Substitutions in a minibinder against a Rieske protein

The binder covers a patch of loops and strands where aromatic side chains cluster among charged ones. This surface belongs to a Rieske (2Fe-2S) protein from Pseudomonadota. All structures and binding effects here are computed rather than measured, and they may be mistaken.

Target sequence: MTIQTPPPPSEPSHLACARSDVPTDGAVLTCRVEGRAIAVARRSAGSDDIVAFDTRCPHMDGPLRLGRVVEGEVICPWHFFRFDVCTGHAVACDKSQMQLKIYPVKVLDEKVYVDIQ

Starting binder, 93 residues: QNLYEINPHFVKKFRKFSKSELEEILSYLEKFLETGDYSFIKKAMELVKRKFPDDKDIKEMVKNFEELSNKHIGYVVEMYIEILEFVLEELDQ

Computed backbone of the complex, before any changes:
């Protein structure tokens, strides 16, 4: 079996954590990647799907690190806005123009890599 | 960790309630946890709205709280209880 060469250089992903570090109950893990604090969570309770997003709520910078992810939605603890963790769109329709920054994630060999570009 | 850093909007506003008002809100939230009866959420939010009737942040928070499905409501209620208990402890000092 031939070992594949490194992936194309167009995707600067950085190691954030091990997949097993990410809480299974919907809690948010804060990782520091290239000096930036980012939120890492599972898409739903017990899921192997890892998502990454800005630690700051797009409404008023509320701390999403203290939020909870339930069934693909993270809730901000300040005003209880909810955001889809895959698209970043606000779930409450009258605020649909608010969008949470979502960072691309790769999981390789049980390690979570995040593209913060 | 300082609750001001966690949720300054809640802490700042809850400090404007009297002890008895805070205890009443807390009691309604605890009754919701015990019974699952959503009317206790509405009663708690009525007290909050009555205290701050023209506050836009409060209006947004109450609306979002009342629209929460069962999947998020437990987390939010538990967080409110923690903040209320923290503010009540401060008043006893």
């Amino acid at each position: 079996m031939t070992i594949q060469t490194p992936p194309p250089p167009s995707e600067p992903s950085h190691l954030a954590c091990a997949r097993s570090d990410v809480p299974t109950d919907g809690a948010v893990l804060t990782c520091r990647v290239e000096g930036r604090a980012i939120a890492v969570a599972r898409r739903s309770a017990g899921s192997d799907d890892i998502v990454a997003f800005d630690t700051r709520c797009p409404h008023m910078d509320g701390p999403l690190r203290l939020g909870r992810v339930v069934e693909g939605e993270v809730i901000c603890p300040w005003h209880f806005f909810r955001f889809d963790v895959c698209t970043g769109h606000a779930v409450a329709c009258d605020k649909s123009q608010m969008q949470l920054k979502i960072y691309p994630v790769k999981v390789l060999d049980e390690k979570v890599y995040v593209d913060i570009q | 960790q300082n609750l001001y850093e966690i949720n300054p909007h809640f802490v700042k506003k809850f400090r404007k309630f009297s002890k008895s008002e805070l205890e009443e809100i807390l009691s309604y939230l605890e009754k919701f946890l015990e019974t699952g009866d959503y009317s206790f959420i509405k009663k708690a939010m009525e007290l909050v709205k009555r205290k701050f009737p023209d506050d836009k942040d409060i209006k947004e928070m109450v609306k979002n709280f009342e629209e929460l499905s069962n999947k998020h409501i437990g987390y939010v209620v538990e967080m409110y209880i923690e903040i209320l208990e923290f503010v009540l402890e401060e008043l006893d000092q």

Every substitution is in the binder. Each variant is built on and compared with the template, the best design so far, which stays in place unless a variant beats it.

Is the variant with glutamate 60 to serine, lysine 63 to glutamate and lysine 71 to isoleucine worse at binding than the template?

Prediction: Yes, worse. The original side chains form salt bridges with target Lys95, Asp94 and Glu71, respectively, and the replacements lose them all. Losing these complementary charges probably explains the decline.

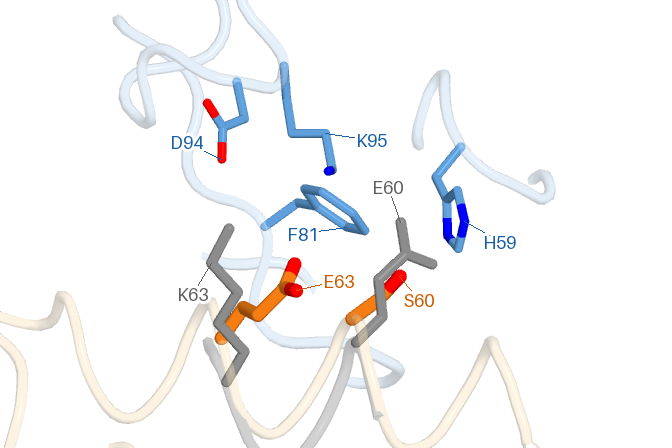
Glutamate 60 to serine and lysine 63 to glutamate near target His59, Phe81, Asp94 and Lys95, with old side chains gray, new ones orange and target residues blue. Each close-up shows one of several predicted models, with close polar atoms joined by dashes; the text counts only contacts that most of the models share.

Would I regret ordering histidine 72 to glutamine with tyrosine 75 to alanine, binding-wise?

Prediction: No, binding improves greatly, and this becomes the template. Binder Gln72 keeps the packing on target Val70 and Ile75 and adds a hydrogen bond to Glu73, while binder Ala75 still touches target Arg68. Binder Glu67 and Ser69 gain polar contacts, though others disappear. Less bulk may let this helix settle better, but neither substitution is tested alone.

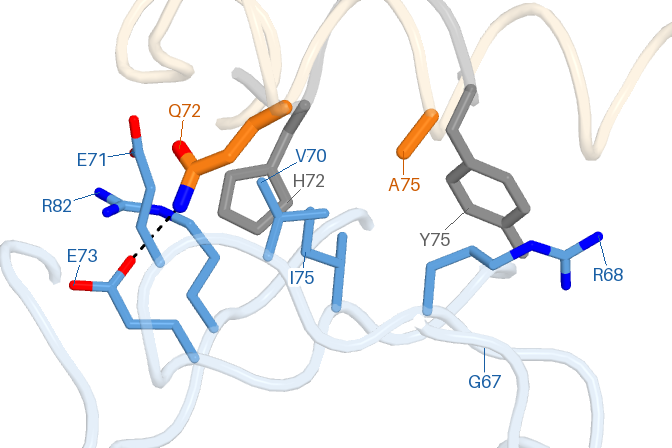
Histidine 72 to glutamine and tyrosine 75 to alanine near target Arg68, Val70, Glu73 and Ile75.

For asparagine 2 to serine, methionine 61 to alanine and glutamate 67 to methionine, which way does binding move?

Prediction: Upward, so all three enter the template. Binder Ala61 touches target His79 as well as Phe80, suggesting that a small side chain lets these rings come close. Binder Met67 trades a salt bridge with target Arg82 for packing on Ala92, and binder Gln72 now hydrogen-bonds to that arginine. Binder Ser2 only grazes the target.

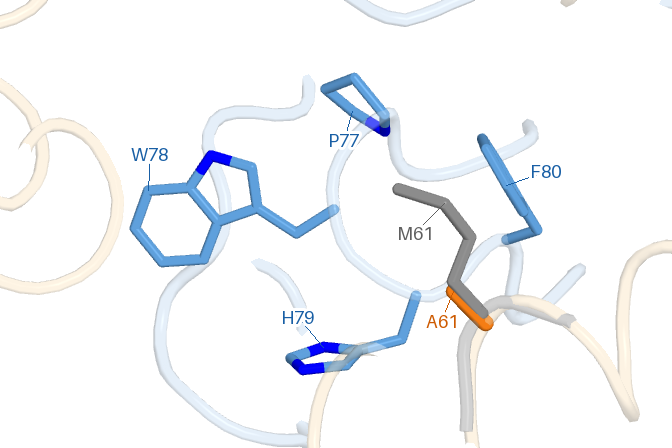
Methionine 61 to alanine beside target His79 and Phe80.

Do glutamate 60 to leucine, alanine 61 to leucine, lysine 63 to glutamate and tyrosine 80 to asparagine together hurt or help binding?

Prediction: They hurt. The salt bridges to target Lys95 and Asp94 vanish, and binder Leu61 misses target His79. Binder Asn80 appears too short to reproduce tyrosine's packing on target Pro77 and Phe80 or its hydrogen bond to the Pro77 backbone.

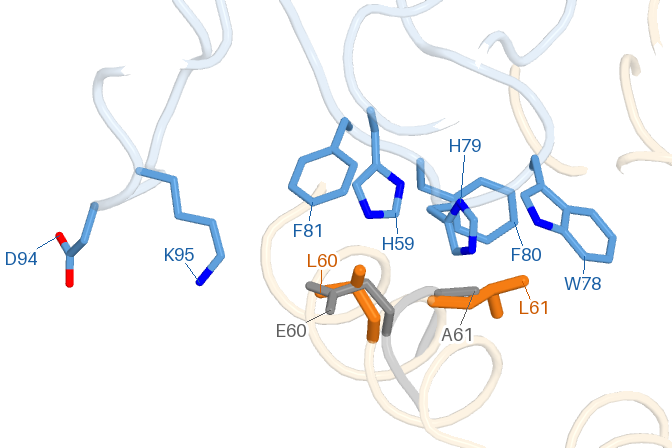
Glutamate 60 and alanine 61 to leucine near target His79, Phe80, Phe81 and Lys95.

Will isoleucine 6 to methionine, methionine 67 to lysine, asparagine 70 to phenylalanine and methionine 79 to aspartate let the binder engage more strongly?

Prediction: No, about as strongly. Binder Lys67 hydrogen-bonds to target Arg82 and Ala92. Binder Asp79 pairs with target Arg68, but binder Glu82 loses that same partner. Binder Met6 keeps only target Leu66, and position 70 makes no lasting contact. Gains and losses may cancel.

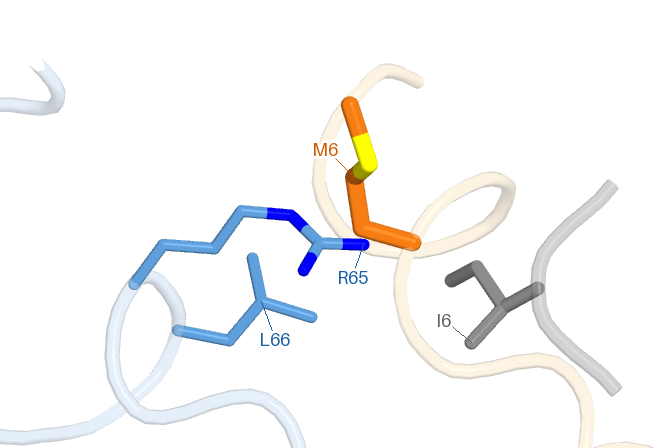
Isoleucine 6 to methionine near target Arg65 and Leu66, with the old binder overlaid on the new pose.

Does the variant with isoleucine 6 to glutamate, arginine 15 to lysine, methionine 67 to lysine and methionine 79 to aspartate bind worse than the template?

Prediction: No, they are comparable. Binder Lys67 and Asp79 make much the same exchanges as before, and position 15 stays out of the interface. Binder Glu6 pairs with target Arg65 while still packing on Leu66, so this position seems able to accept a charge.

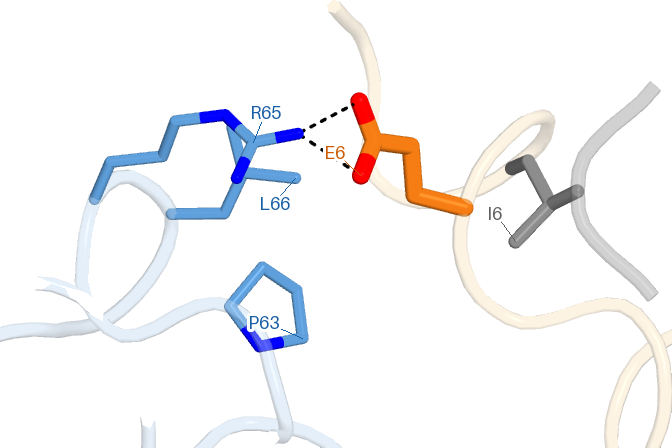
Isoleucine 6 to glutamate near target Pro63, Arg65 and Leu66, with the old binder overlaid on the new pose.

Would I regret ordering phenylalanine 65 to tryptophan with tyrosine 80 to leucine?

Prediction: Probably; binding gets worse. Both original rings rest on target Phe80, and the larger binder Trp65 loses that contact. Binder Leu80 keeps it, but has no hydroxyl to offer the backbone of target Pro77 and no longer packs there.

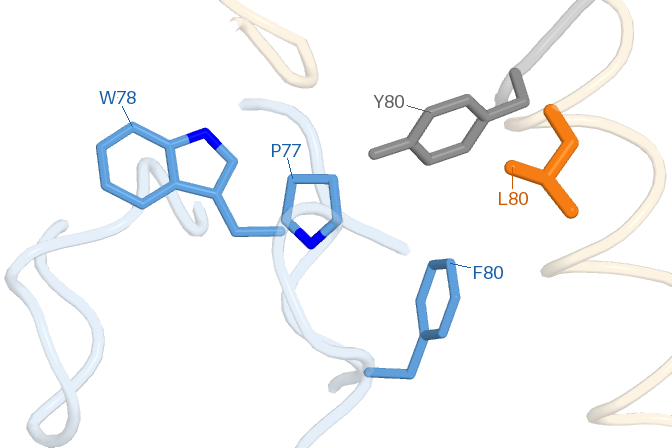
Tyrosine 80 to leucine beside target Pro77, Trp78 and Phe80.

In which direction do leucine 3 to tyrosine, isoleucine 6 to threonine and aspartate 57 to alanine shift binding?

Prediction: Downward. Binder Tyr3 gains packing on target Leu66, but binder Thr6 gives up isoleucine's contacts with target Pro63, Leu66 and Trp78 for a backbone hydrogen bond to Arg65. Binder Ala57 cannot keep aspartate's hydrogen bond to target His79. Either loss could be responsible.

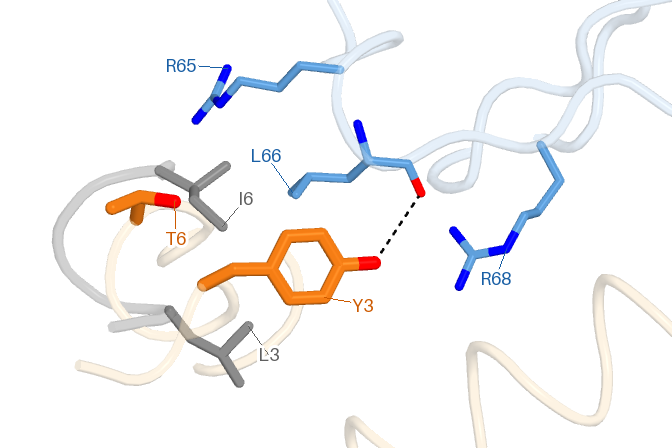
Isoleucine 6 to threonine and leucine 3 to tyrosine near target Arg65 and Leu66, with the old binder overlaid on the new pose.

Do isoleucine 6 to valine, phenylalanine 10 to isoleucine, leucine 68 to lysine and methionine 79 to tryptophan hurt or help?

Prediction: They hurt badly. Binder Val6 and Ile10 lose packing on target Trp78. Binder Lys68 pairs with target Glu73 but brings positive charge close to Arg82, which may repel it. Binder Trp79 touches more of the target than methionine does, so broader contact alone is no guarantee of improvement.

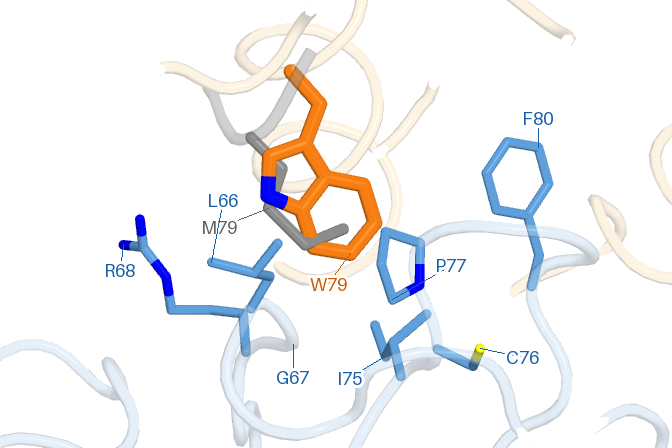
Methionine 79 to tryptophan against target Gly67, Arg68, Ile75, Cys76, Pro77 and Phe80.

Will phenylalanine 10 to asparagine with glutamate 66 to lysine strengthen binding?

Prediction: No, it stays about the same. Binder Asn10 only brushes target Trp78, but binder Asn7 gains a hydrogen bond to it and binder His9 packs on it, perhaps compensating. Binder position 66 has no stable target contact with either charge.

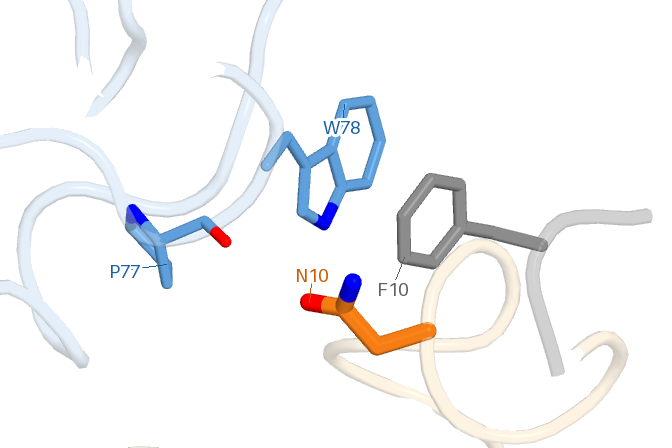
Phenylalanine 10 to asparagine near target Pro77 and Trp78, with the old binder overlaid on the new pose.

Is the variant with lysine 63 to tyrosine, methionine 79 to tyrosine and glutamate 82 to aspartate a weaker binder than the template?

Prediction: Yes, weaker. Binder Tyr63 loses the salt bridge to target Asp94. Binder Asp82 keeps its charge but seems too short to reach target Arg68. Binder Tyr79 touches target Leu66 in place of Gly67, Arg68 and Pro77.

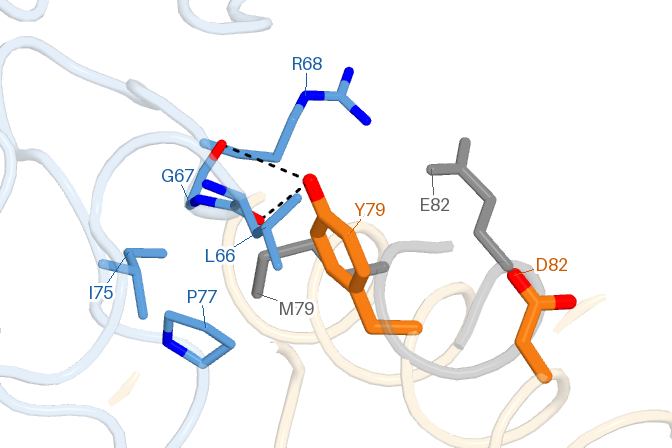
Methionine 79 to tyrosine and glutamate 82 to aspartate near target Leu66, Gly67, Arg68 and Pro77.

Would I regret ordering isoleucine 6 to glutamine, methionine 67 to glutamine and glutamine 72 to threonine?

Prediction: Probably; binding declines. All three new side chains merely skim the target. Binder Thr72 loses glutamine's hydrogen bonds to target Glu73 and Arg82, plausibly because it is polar but lacks the reach.

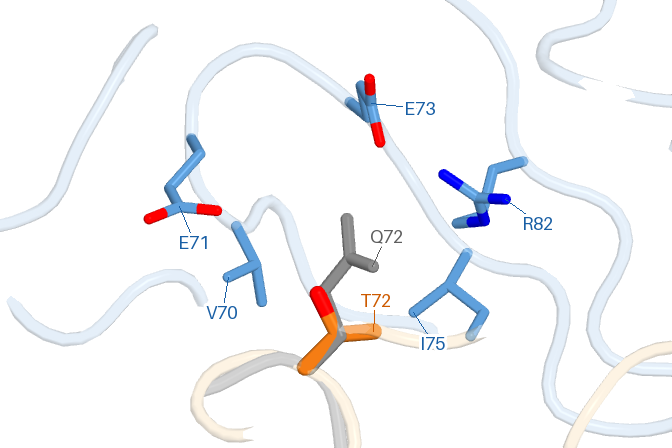
Glutamine 72 to threonine near target Val70, Glu73, Ile75 and Arg82.

For isoleucine 6 to valine with leucine 68 to tyrosine, which way does binding move?

Prediction: Sharply downward. Binder Val6 again packs only on target Leu66. Binder Tyr68 reaches target Phe80, while binder Phe65 loses that residue and binder Tyr80 loses its hydrogen bond to target Pro77. The new ring may disturb its neighbours, though valine's share cannot be separated.

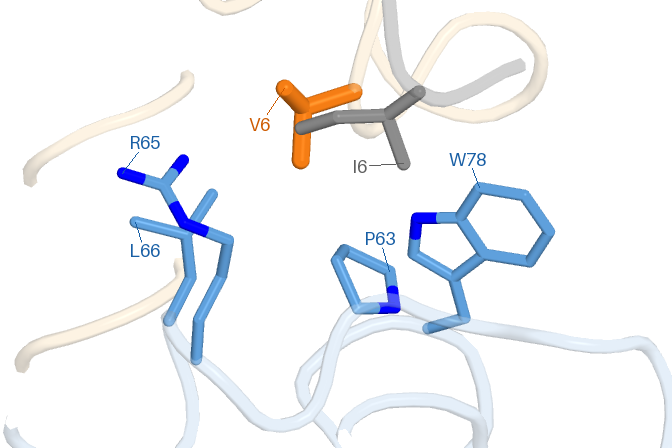
Isoleucine 6 to valine near target Pro63, Leu66 and Trp78.

Do glutamine 1 to tyrosine, phenylalanine 10 to tyrosine, alanine 61 to isoleucine and valine 76 to tyrosine hurt or help?

Prediction: They hurt greatly. Binder Tyr76 adds packing and hydrogen bonds to the backbone of target Arg68 and Ile75, and binder Tyr10 bonds to the backbone of target Trp78. Binder Ile61 keeps alanine's partners, and Tyr1 has none. Binder Glu82 loses its salt bridge, but the contacts do not explain so large a fall; crowding is one possibility.

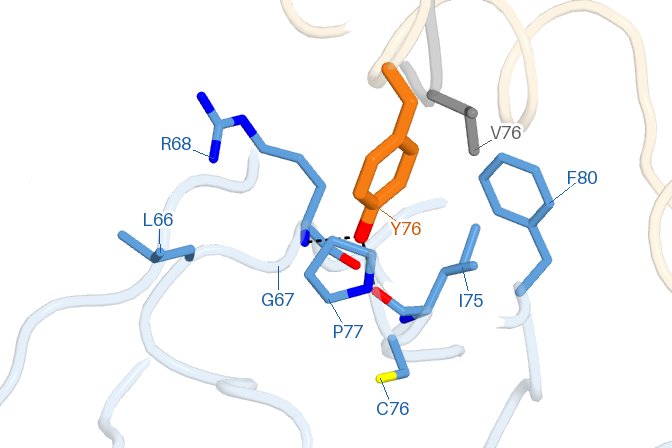
Valine 76 to tyrosine against target Gly67, Arg68, Ile75, Pro77 and Phe80.

Will glutamate 60 to glutamine, alanine 61 to leucine, phenylalanine 65 to methionine and glutamate 82 to glutamine let the binder hold on more strongly?

Prediction: No, less strongly. Glutamine resembles glutamate in shape but is uncharged, and the salt bridges to target Lys95 and Arg68 disappear, a likely cost. Binder Leu61 again misses target His79, while binder Met65 stays on target Phe80.

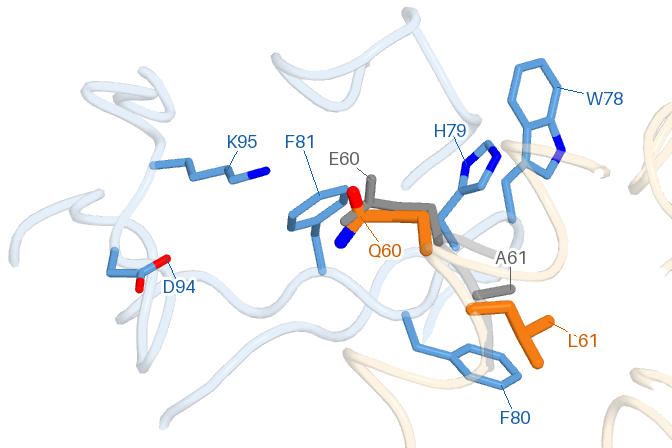
Glutamate 60 to glutamine and alanine 61 to leucine near target His79, Phe80, Phe81 and Lys95.

Is the variant with asparagine 7 to glycine, histidine 9 to tyrosine, aspartate 57 to histidine and methionine 67 to lysine worse at binding than the template?

Prediction: No, it is better, and all four are kept. Binder Tyr9 packs on target Trp78 as binder Gly7 largely lets go of it. Binder His57 preserves the hydrogen bond to target His79 and adds packing on Met60. Binder Lys67 bonds to the backbone of target Ala92, but it also occurs in two neutral variants and cannot be credited alone.

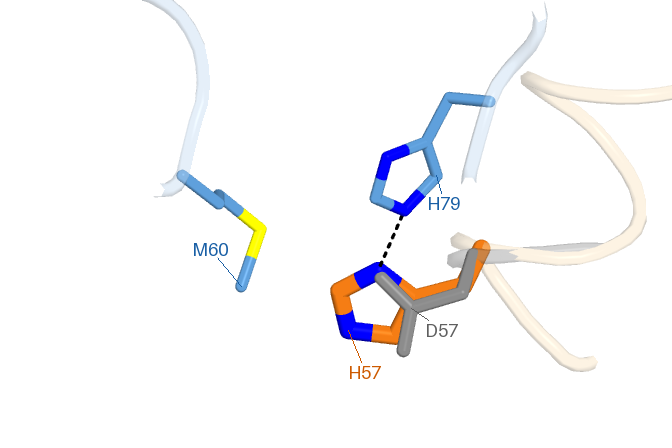
Aspartate 57 to histidine beside target Met60 and His79.

This is the best design overall, predicted to bind far better than the start: QSLYEIGPYFVKKFRKFSKSELEEILSYLEKFLETGDYSFIKKAMELVKRKFPDDKHIKEAVKNFEKLSNKQIGAVVEMYIEILEFVLEELDQ

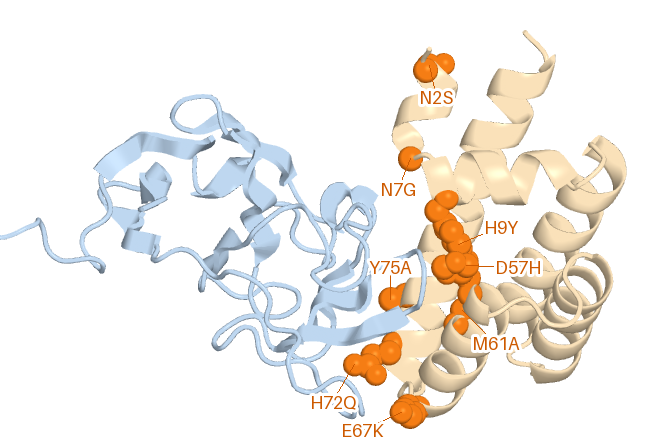
The final complex, with the target pale blue, the binder pale orange and side chains that differ from the start as orange spheres.

What does this target want from a binder?

The predictions favor close packing around the target's Trp78, His79 and Phe80. On the binder, that means a ring at 9, a hydrogen-bonding histidine at 57, a small alanine at 61, phenylalanine at 65 and tyrosine at 80, with Asn64 bonding to the target backbone. They also favor binder Glu60, Lys63 and Glu82 opposite target Lys95, Asp94 and Arg68, and a long polar glutamine at binder position 72 alongside alanine at 75. Binder positions 6, 10 and 67 tolerate some variety.

The predictions argue against removing those salt bridges, shortening binder Gln72, replacing Leu68 with lysine or tyrosine, or putting large rings in place of the binder's Val76 and Met79. Because every variant combines substitutions, these preferences for single positions remain inferences.